Biochemist: The target is a DNA-binding transcriptional regulator of the ArsR family, from Pseudomonadota.

Target sequence: MSDPFRALADESRRLLLDRLFAENGQSLVKLCDGLAMSRQAVSKHLAILEAANLIAVRKSGREKRHYLNPVPLAKIVRRWIGKFEDVRLVALLDTEAKPPIKRPSAPSRRRRLPASVR

Starting binder: GLEDYTEEDIENMSEEELAELAKEMFKKAIEEEEKIEKEKYGENGPSKDYFDIDLYVMERVIDSMSKNPLLPNAEFFRKLIKKYKKQ

In silico complex, binder last:
């Protein structure tokens, strides 16, 4: 199962993610450096993380680099931040404002202004 | 802790201090939710591991946000912290 929560439940996988939080885009060799885990074990954990969509793997030159994928993490973040921001209500009140969601083309000159909200 | 800081203290904190305080805030919020769900559902509610994973993610993301120079995170963290304290 590619459930992010099951993939995050393992301490070794969280250790690997911690390394990627500190420095994204690491090779397998670099991720293994200083760990008490075999290269085979690290590779197996990385495959599990990739299957859960928690990392993406890109070829860069002669090596593969591993990158955090923020998408599944954003779902958790939105749940907890939404308890305090009332994000849904704010979005309804700002229906004319274009949220910067996956669309880079918005001429978001700045956030609305006038008011001192900033 | 979080209870020890006034709104004036929060206005004067650095972004890094606010990030640490925001992590403490989410830890408390997650613990409160865990208690509410245990009282409401008993052992049929989500396991403690589930809430521990939520906290792990929130802590790492807040740290990552606070190191991104493109975001005005201090005001965002202040807003969250103040809103939590008013509840």
């Amino acid at each position: 199962m590619s459930d992010p929560f099951r993939a995050l439940a393992d301490e070794s996988r969280r250790l690997l993610l911690d390394r990627l939080f500190a420095e994204n885009g690491q090779s397998l060799v670099k991720l293994c450096d200083g760990l008490a885990m075999s290269r085979q074990a690290v590779s197996k954990h990385l495959a599990i993380l990739e299957a859960a969509n928690l990392i993406a793997v890109r070829k860069s030159g002669r090596e593969k680099r591993h990158y955090l994928n923020p998408v599944p993490l954003a779902k958790i973040v939105r749940r907890w931040i939404g308890k305090f921001e009332d994000v849904r209500l704010v979005a309804l009140l700002d229906t004319e404002a274009k949220p910067p969601i996956k669309r880079p083309s918005a001429p978001s000159r700045r956030r609305r202004l006038p008011a001192s909200v900033r | 802790g979080l209870e020890d800081y006034t709104e004036e203290d929060i206005e004067n904190m650095s972004e890094e201090e606010l990030a640490e305080l925001a992590k403490e805030m989410f830890k408390k919020a997650i613990e409160e939710e865990e208690k509410i769900e245990k009282e409401k559902y008993g052992e049929n509610g989500p396991s403690k591991d589930y809430f521990d994973i939520d906290l792990y993610v929130m802590e790492r993301v807040i740290d990552s946000m606070s190191k991104n120079p493109l975001l005005p995170n201090a005001e965002f963290f202040r807003k969250l912290i103040k809103k939590y304290k008013k509840q």

Structural biologist: All the structures and binding effects we discuss are computed; none is measured.

Biochemist: The first trial makes the binder substitutions Met25→Gln and Met58→Leu. Met25 packs against the target's Phe84, and Met58 against its Val77 and Trp80. What happens to binding?

Structural biologist: Predicted binding decreases sharply, and no reliable complex emerges. Polar glutamine and shorter, branched leucine may fit this greasy surface less well than flexible methionine.

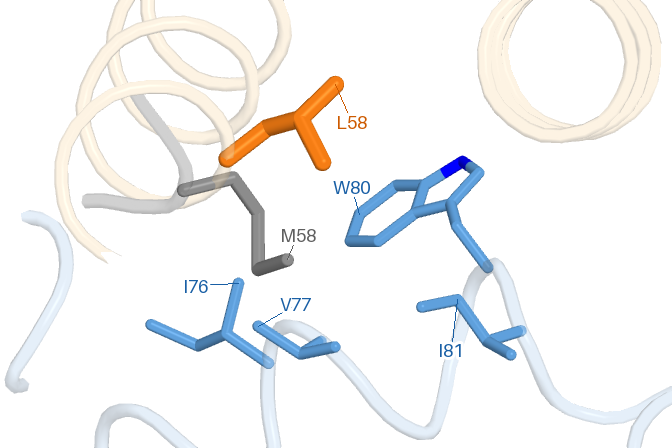
Met58→Leu beside target Val77 and Trp80, with the old side chain gray, the new one orange and target residues blue. Dashes in these pictures mark polar contacts in a single prediction; only those that persist from model to model count as bonds in the text.

Biochemist: Ile53 touches the target's Phe5, Leu8 and Ala9, and Phe76 its Ile81. Would Ile53→Leu with Phe76→Asn make the binder better?

Structural biologist: Probably not; the prediction is far worse, with no dependable placement. Asparagine gives up a large hydrophobic surface, a plausible cause, though leucine's effect isn't isolated.

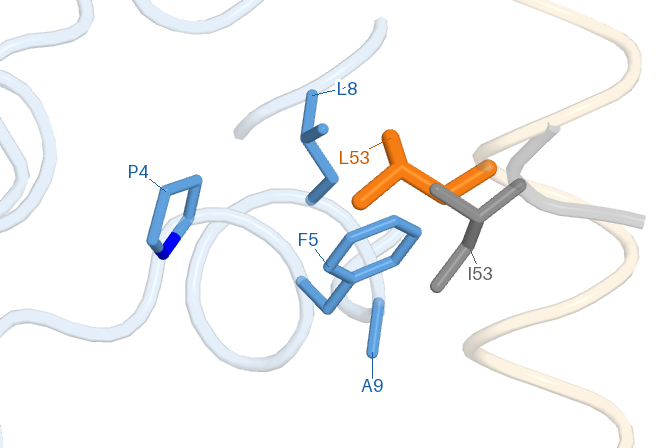
Ile53→Leu, laid onto the earlier pose, near target Phe5, Leu8 and Ala9.

Biochemist: Does Met25→Trp with Tyr50→Val enhance binding? The old residues rest on target Phe84 and Phe5, respectively.

Structural biologist: No, it reduces predicted binding. Val50 still reaches Phe5, but Trp25 finds no lasting partner. The binder shifts, losing contacts that include its Glu33 salt bridge to target Lys83. Tryptophan may be too bulky here.

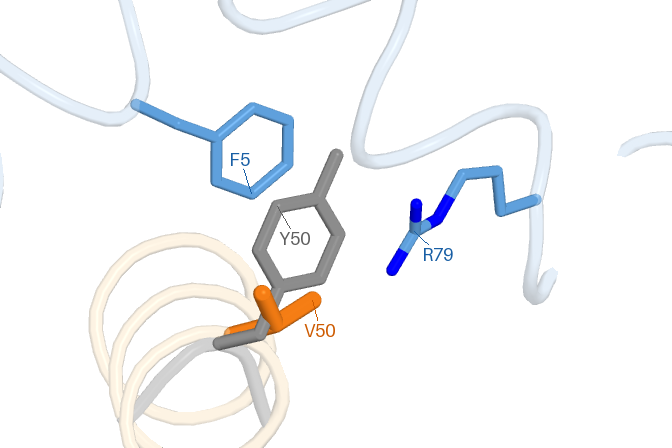
Tyr50→Val near target Phe5 and Arg79, with the old binder laid onto the new pose.

Biochemist: Give a verdict on Ile53→Phe with Asp54→Asn. Ile53 sits on target Phe5, Leu8 and Ala9; Asp54 touches target Ile76, hydrogen-bonds to Trp80 and forms a salt bridge with Arg79.

Structural biologist: Tighter, by prediction, so this becomes the parent sequence. In a shifted pose, Phe53 touches target Phe5, Leu8, Leu54 and Ile76. Asn54 keeps the Ile76 and Trp80 contacts, while Arg79 pairs with binder Glu33 and Glu37 instead. A neutral amide may suit this hydrophobic neighborhood, though neither substitution can claim the gain alone.

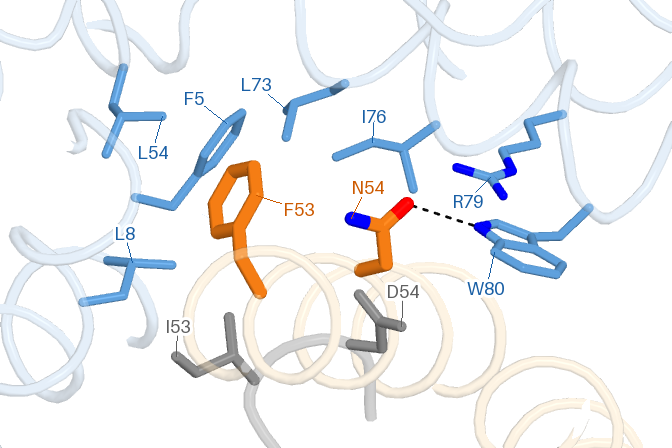
Ile53→Phe and Asp54→Asn among target Phe5, Leu8, Ile76, Arg79 and Trp80.

Biochemist: Binder Ile30 leans on target Trp80, and binder Tyr84 on target Phe84. Could Ile30→Thr with Tyr84→Phe cost some grip?

Structural biologist: Yes, the modelled grip loosens greatly, leaving the pose uncertain. Threonine may cover Trp80 poorly, but the lost tyrosine hydroxyl could also matter.

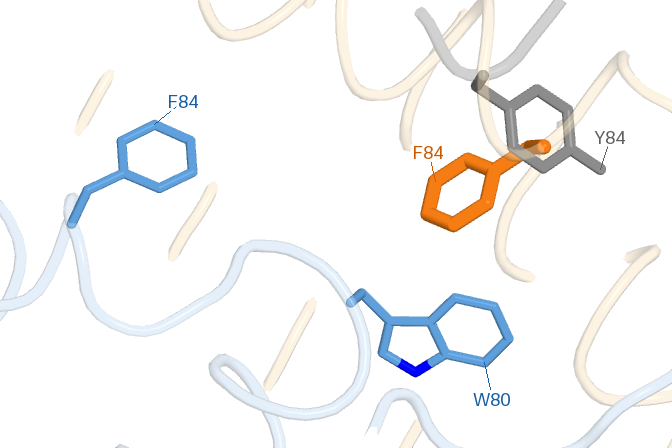
Binder Tyr84→Phe near target Trp80 and Phe84.

Biochemist: Is combining Arg60→Met, Leu71→Gln, Phe76→Tyr and Leu80→Val deleterious? Arg60 pairs with target Asp18 and touches Phe21. Leu71 meets target Leu92, Phe76 meets Ile81 and Glu85, and Leu80 meets Phe84 and Glu85.

Structural biologist: Yes, strongly deleterious in the prediction. Met60 packs against target Phe21 and Leu73 but cannot form the salt bridge. Gln71 only grazes Leu92, Tyr76 trades Ile81 for Leu89, and Val80 keeps just Phe84. The lost charge pair and thinner packing probably outweigh the new contacts.

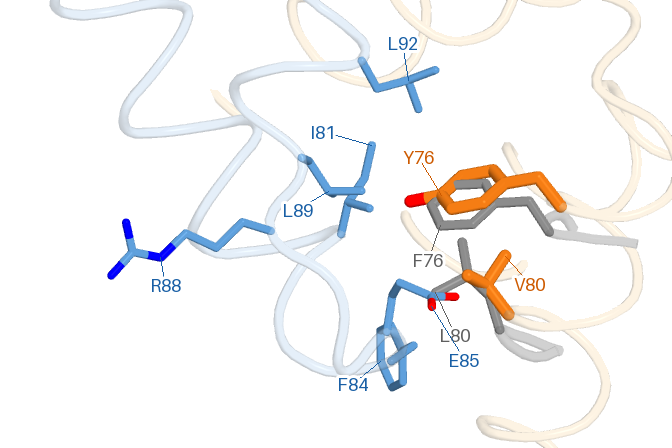
Phe76→Tyr and Leu80→Val near target Ile81, Phe84, Glu85 and Leu89.

Biochemist: Take Phe26→Val, Ile30→Leu, Glu33→Leu and Tyr56→Phe. The first three old residues all touch target Trp80, with Phe26 also on Ile81 and Phe84, and Glu33 paired with Arg79. Tyr56 hydrogen-bonds to target Asp18 and the Arg14 backbone. What happens?

Structural biologist: Computed binding decreases steeply, with no trustworthy arrangement. A ring, a charge and a hydrogen-bonding hydroxyl disappear together, and any could be responsible.

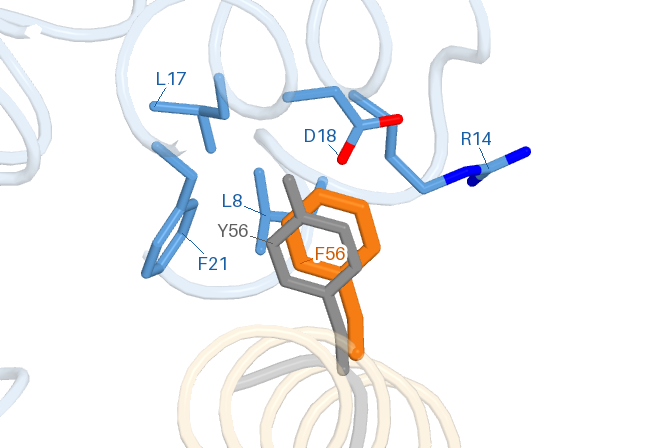
Tyr56→Phe, laid onto the earlier pose, near target Arg14, Asp18 and Phe21.

Biochemist: Would Phe26→Leu, Asn54→Glu, Arg60→Lys and Asn68→Glu improve things? Phe26 covers the target's Trp80 patch, Asn54 hydrogen-bonds to Trp80, Arg60 pairs with Asp18, and Asn68, in a loop, brushes Glu96.

Structural biologist: Probably not; it looks much worse, and the model cannot settle on a complex. Leucine offers less surface than phenylalanine, and Glu54 may be too long for a site where aspartate and asparagine fit.

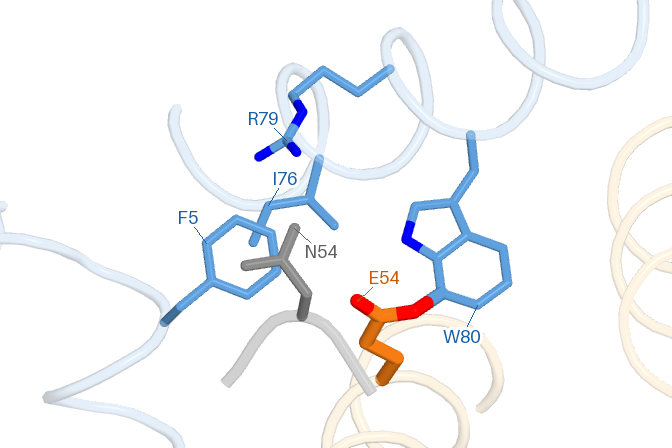
Asn54→Glu near target Ile76, Arg79 and Trp80.

Biochemist: Does Phe26→Trp with Val57→Trp enhance binding? Phe26 contacts target Trp80, Ile81 and Phe84, and Val57 contacts Leu73 and Ile76.

Structural biologist: No, predicted binding falls a long way, and the placement is unresolved. Two large indole rings may overfill spaces that are already packed.

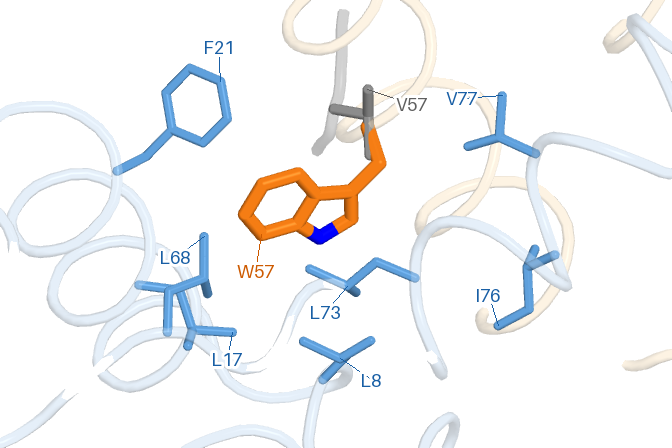
Val57→Trp near target Leu73, Ile76 and Val77.

Biochemist: Tighter, looser or the same for Glu37→Tyr, Phe53→Ile, Val57→Leu and Asn68→Asp? Glu37 pairs with target Arg79, Phe53 sits by Phe5 and Leu8, Val57 rests on Leu73 and Ile76, and Asn68 skims Glu96.

Structural biologist: Much looser, as modelled, without a credible pose. Isoleucine served at 53 in the starting binder, so I suspect the lost salt bridge, crowding at 57 or repulsion from target Glu96.

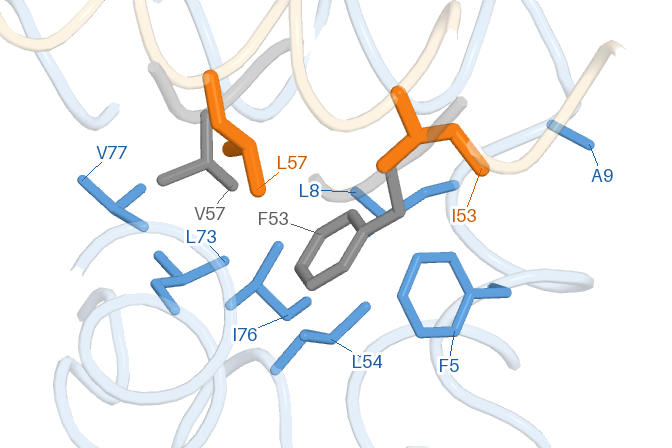
Phe53→Ile and Val57→Leu near target Phe5, Leu8, Leu73 and Ile76.

Biochemist: Could Asp49→Glu, Met65→Leu, Leu80→His and Lys83→Val weaken the grip? Asp49 touches target Phe5 and Arg6, close to the like-charged Asp3. Met65 meets target Leu89, Leu80 meets Phe84 and Glu85, and Lys83 hydrogen-bonds to the Phe84 backbone.

Structural biologist: Yes, the expected loss is large, and no clear binding mode remains. Histidine is more polar than leucine and valine lacks lysine's reach, so the hold around target Phe84 may suffer.

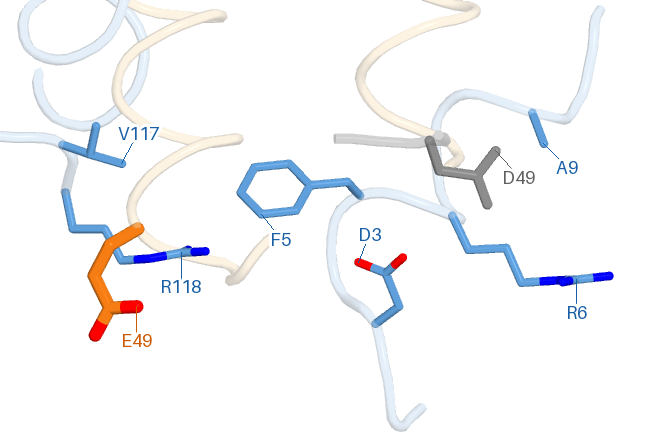
Asp49→Glu, laid onto the earlier pose, near target Asp3, Phe5 and Arg6.

Biochemist: Tyr50 packs against target Phe5 and hydrogen-bonds to target Arg79, while binder Lys79 pairs with target Glu85. Is Tyr50→Phe with Lys79→Val deleterious?

Structural biologist: Yes, severely so in the prediction. Phe50 touches Phe5 and Arg79 but cannot make the hydrogen bond, and Val79 has no stable contact. Binder Ser47 also loses its bond to target Asp3. Packing alone apparently fails to replace these polar links.

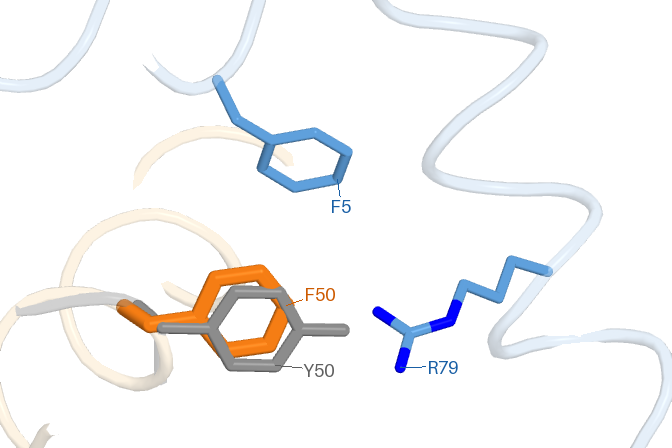
Tyr50→Phe near target Phe5 and Arg79, with the old binder laid onto the new pose.

Biochemist: What happens with Pro46→Ile and Leu80→Arg? Pro46 lies in a loop with no regular target partner; Leu80 touches target Phe84 and Glu85.

Structural biologist: Predicted binding drops heavily, and the docking is uncertain. Arginine could in principle pair with Glu85, but leucine's hydrophobic bulk may matter more. Losing proline might also reshape the loop.

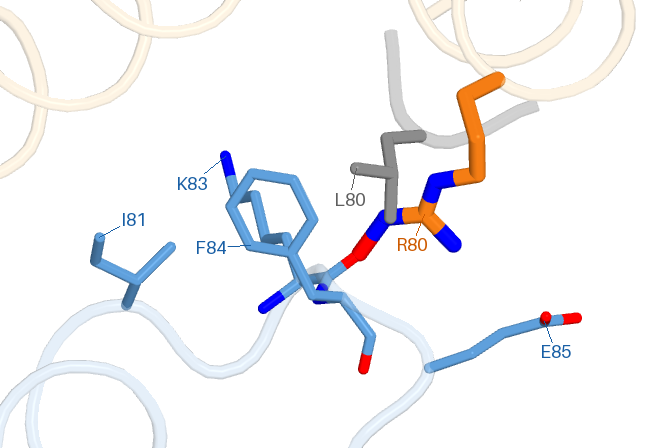
Leu80→Arg near target Ile81, Phe84 and Glu85.

Biochemist: Would Met25→Phe, Ser47→Val, Tyr50→Phe and Asn54→Phe make a better binder? Met25 touches target Phe84, and the other three hydrogen-bond to target Asp3, Arg79 and Trp80, respectively.

Structural biologist: Probably not; it is predicted to be far worse, with no convincing complex. The new side chains cannot form those hydrogen bonds, and rings may crowd positions 25 and 54.

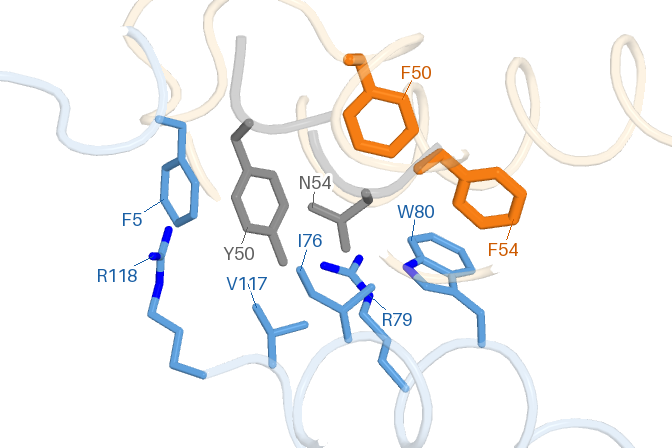
Asn54→Phe and Tyr50→Phe, laid onto the earlier pose, near target Phe5, Arg79 and Trp80.

Biochemist: Glu37 pairs with target Arg79, and Met58 lies across target Ile76, Val77, Trp80 and Ile81. Does Glu37→Asp with Met58→Tyr enhance binding?

Structural biologist: No, it greatly reduces computed binding and leaves the orientation in doubt. Aspartate may fall short of Arg79, and a rigid ring may not follow the surface as methionine does.

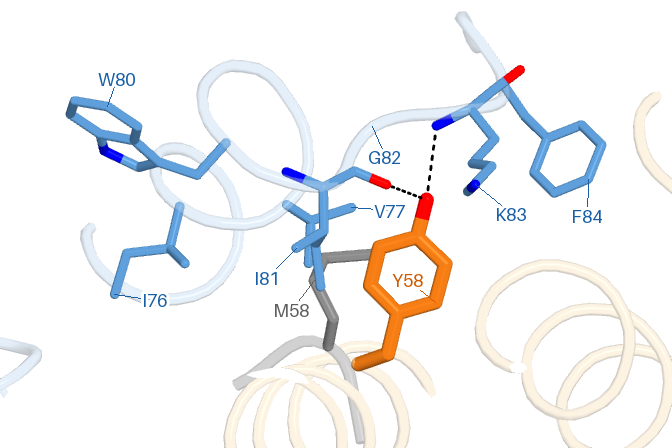
Met58→Tyr near target Ile76, Val77, Trp80 and Ile81.

Biochemist: Your verdict on Gly45→Ala, Phe51→Tyr, Phe53→Ile and Ser66→Ala? Gly45 and Ser66 have no consistent target contact. Phe51 grazes target Arg79, and Phe53 touches its Phe5, Leu8, Leu54 and Ile76.

Structural biologist: Tighter in the prediction, making this the parent sequence. The pose shifts: Tyr51 packs against target Trp80, Ile53 returns to Phe5, Leu8 and Ala9, and Asn54 gains Phe5. Binder Asp49 moves away from target Asp3, perhaps easing repulsion, though Ser47 loses its bond there. Neither alanine gains a steady partner, so contacts don't explain their role, and the credit stays with the combination.

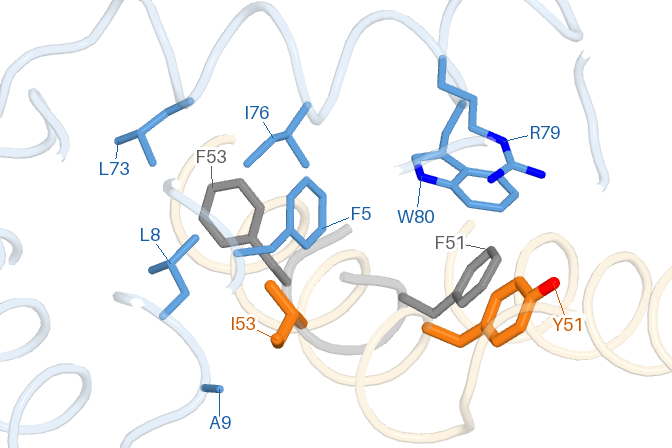
Phe53→Ile and Phe51→Tyr near target Phe5, Leu8, Ala9 and Trp80.

Biochemist: Could Tyr56→Arg with Lys83→Leu cost some grip? Tyr56 hydrogen-bonds to target Asp18 and the Arg14 backbone; binder Lys83 bonds to the target's Phe84 backbone and pairs with Glu85.

Structural biologist: Yes, the predicted grip loosens drastically, with no well-defined pose. Leucine cannot make lysine's polar links, and Arg56 may be repelled by target Arg14.

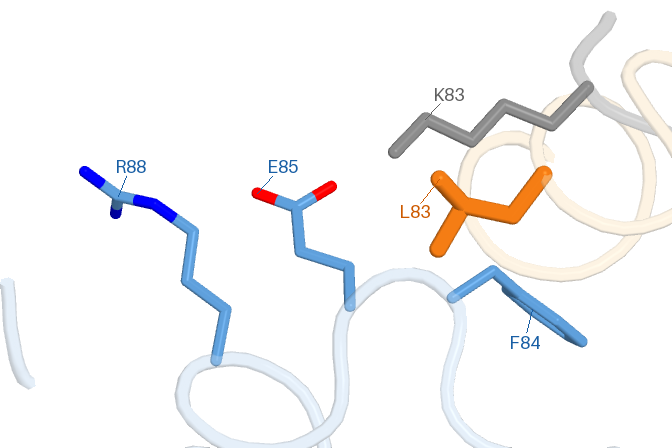
Lys83→Leu near target Phe84, Glu85 and Arg88.

Biochemist: Which design is best overall, and what does this target want?

Structural biologist: The best carries Gly45→Ala, Phe51→Tyr, Asp54→Asn and Ser66→Ala, with isoleucine restored at 53. Its interface is confidently modelled, and it is predicted to bind far better than the starting binder.

Its sequence: GLEDYTEEDIENMSEEELAELAKEMFKKAIEEEEKIEKEKYGENAPSKDYYDINLYVMERVIDSMAKNPLLPNAEFFRKLIKKYKKQ

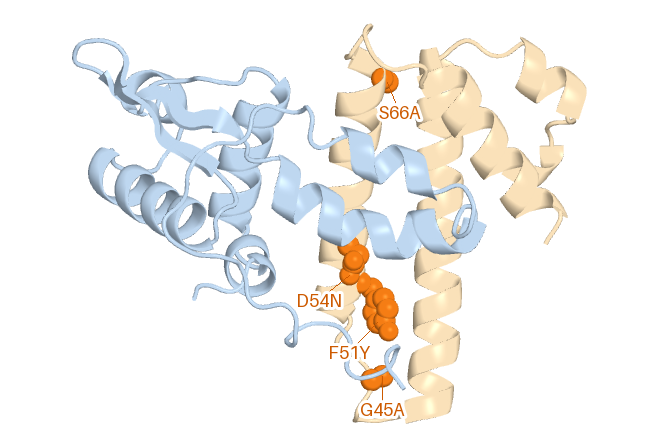
The whole final complex, with the target pale blue, the binder pale orange and side chains that differ from the start as orange spheres.

The predictions favor closely fitted hydrophobic side chains over the target's Val77, Trp80, Ile81 and Phe84, supplied by binder Met25, Phe26, Ile30, Tyr51, Met58, Phe76 and Tyr84. They favor compact Val57 against target Leu73 and Ile76, and isoleucine or phenylalanine at 53 against Phe5 and Leu8.

Around that packing, they favor matched polar partners: binder Asn54 for target Trp80; Glu33, Glu37 and Tyr50 for target Arg79; Tyr56 and Arg60 for target Asp18; and Lys83 for target Glu85 and the Phe84 backbone.

They argue against stripping those polar groups, placing large rings at binder positions 25, 54, 57 or 58, or replacing Phe26 or Leu80. Since substitutions always came in groups, these preferences for individual positions remain inferences.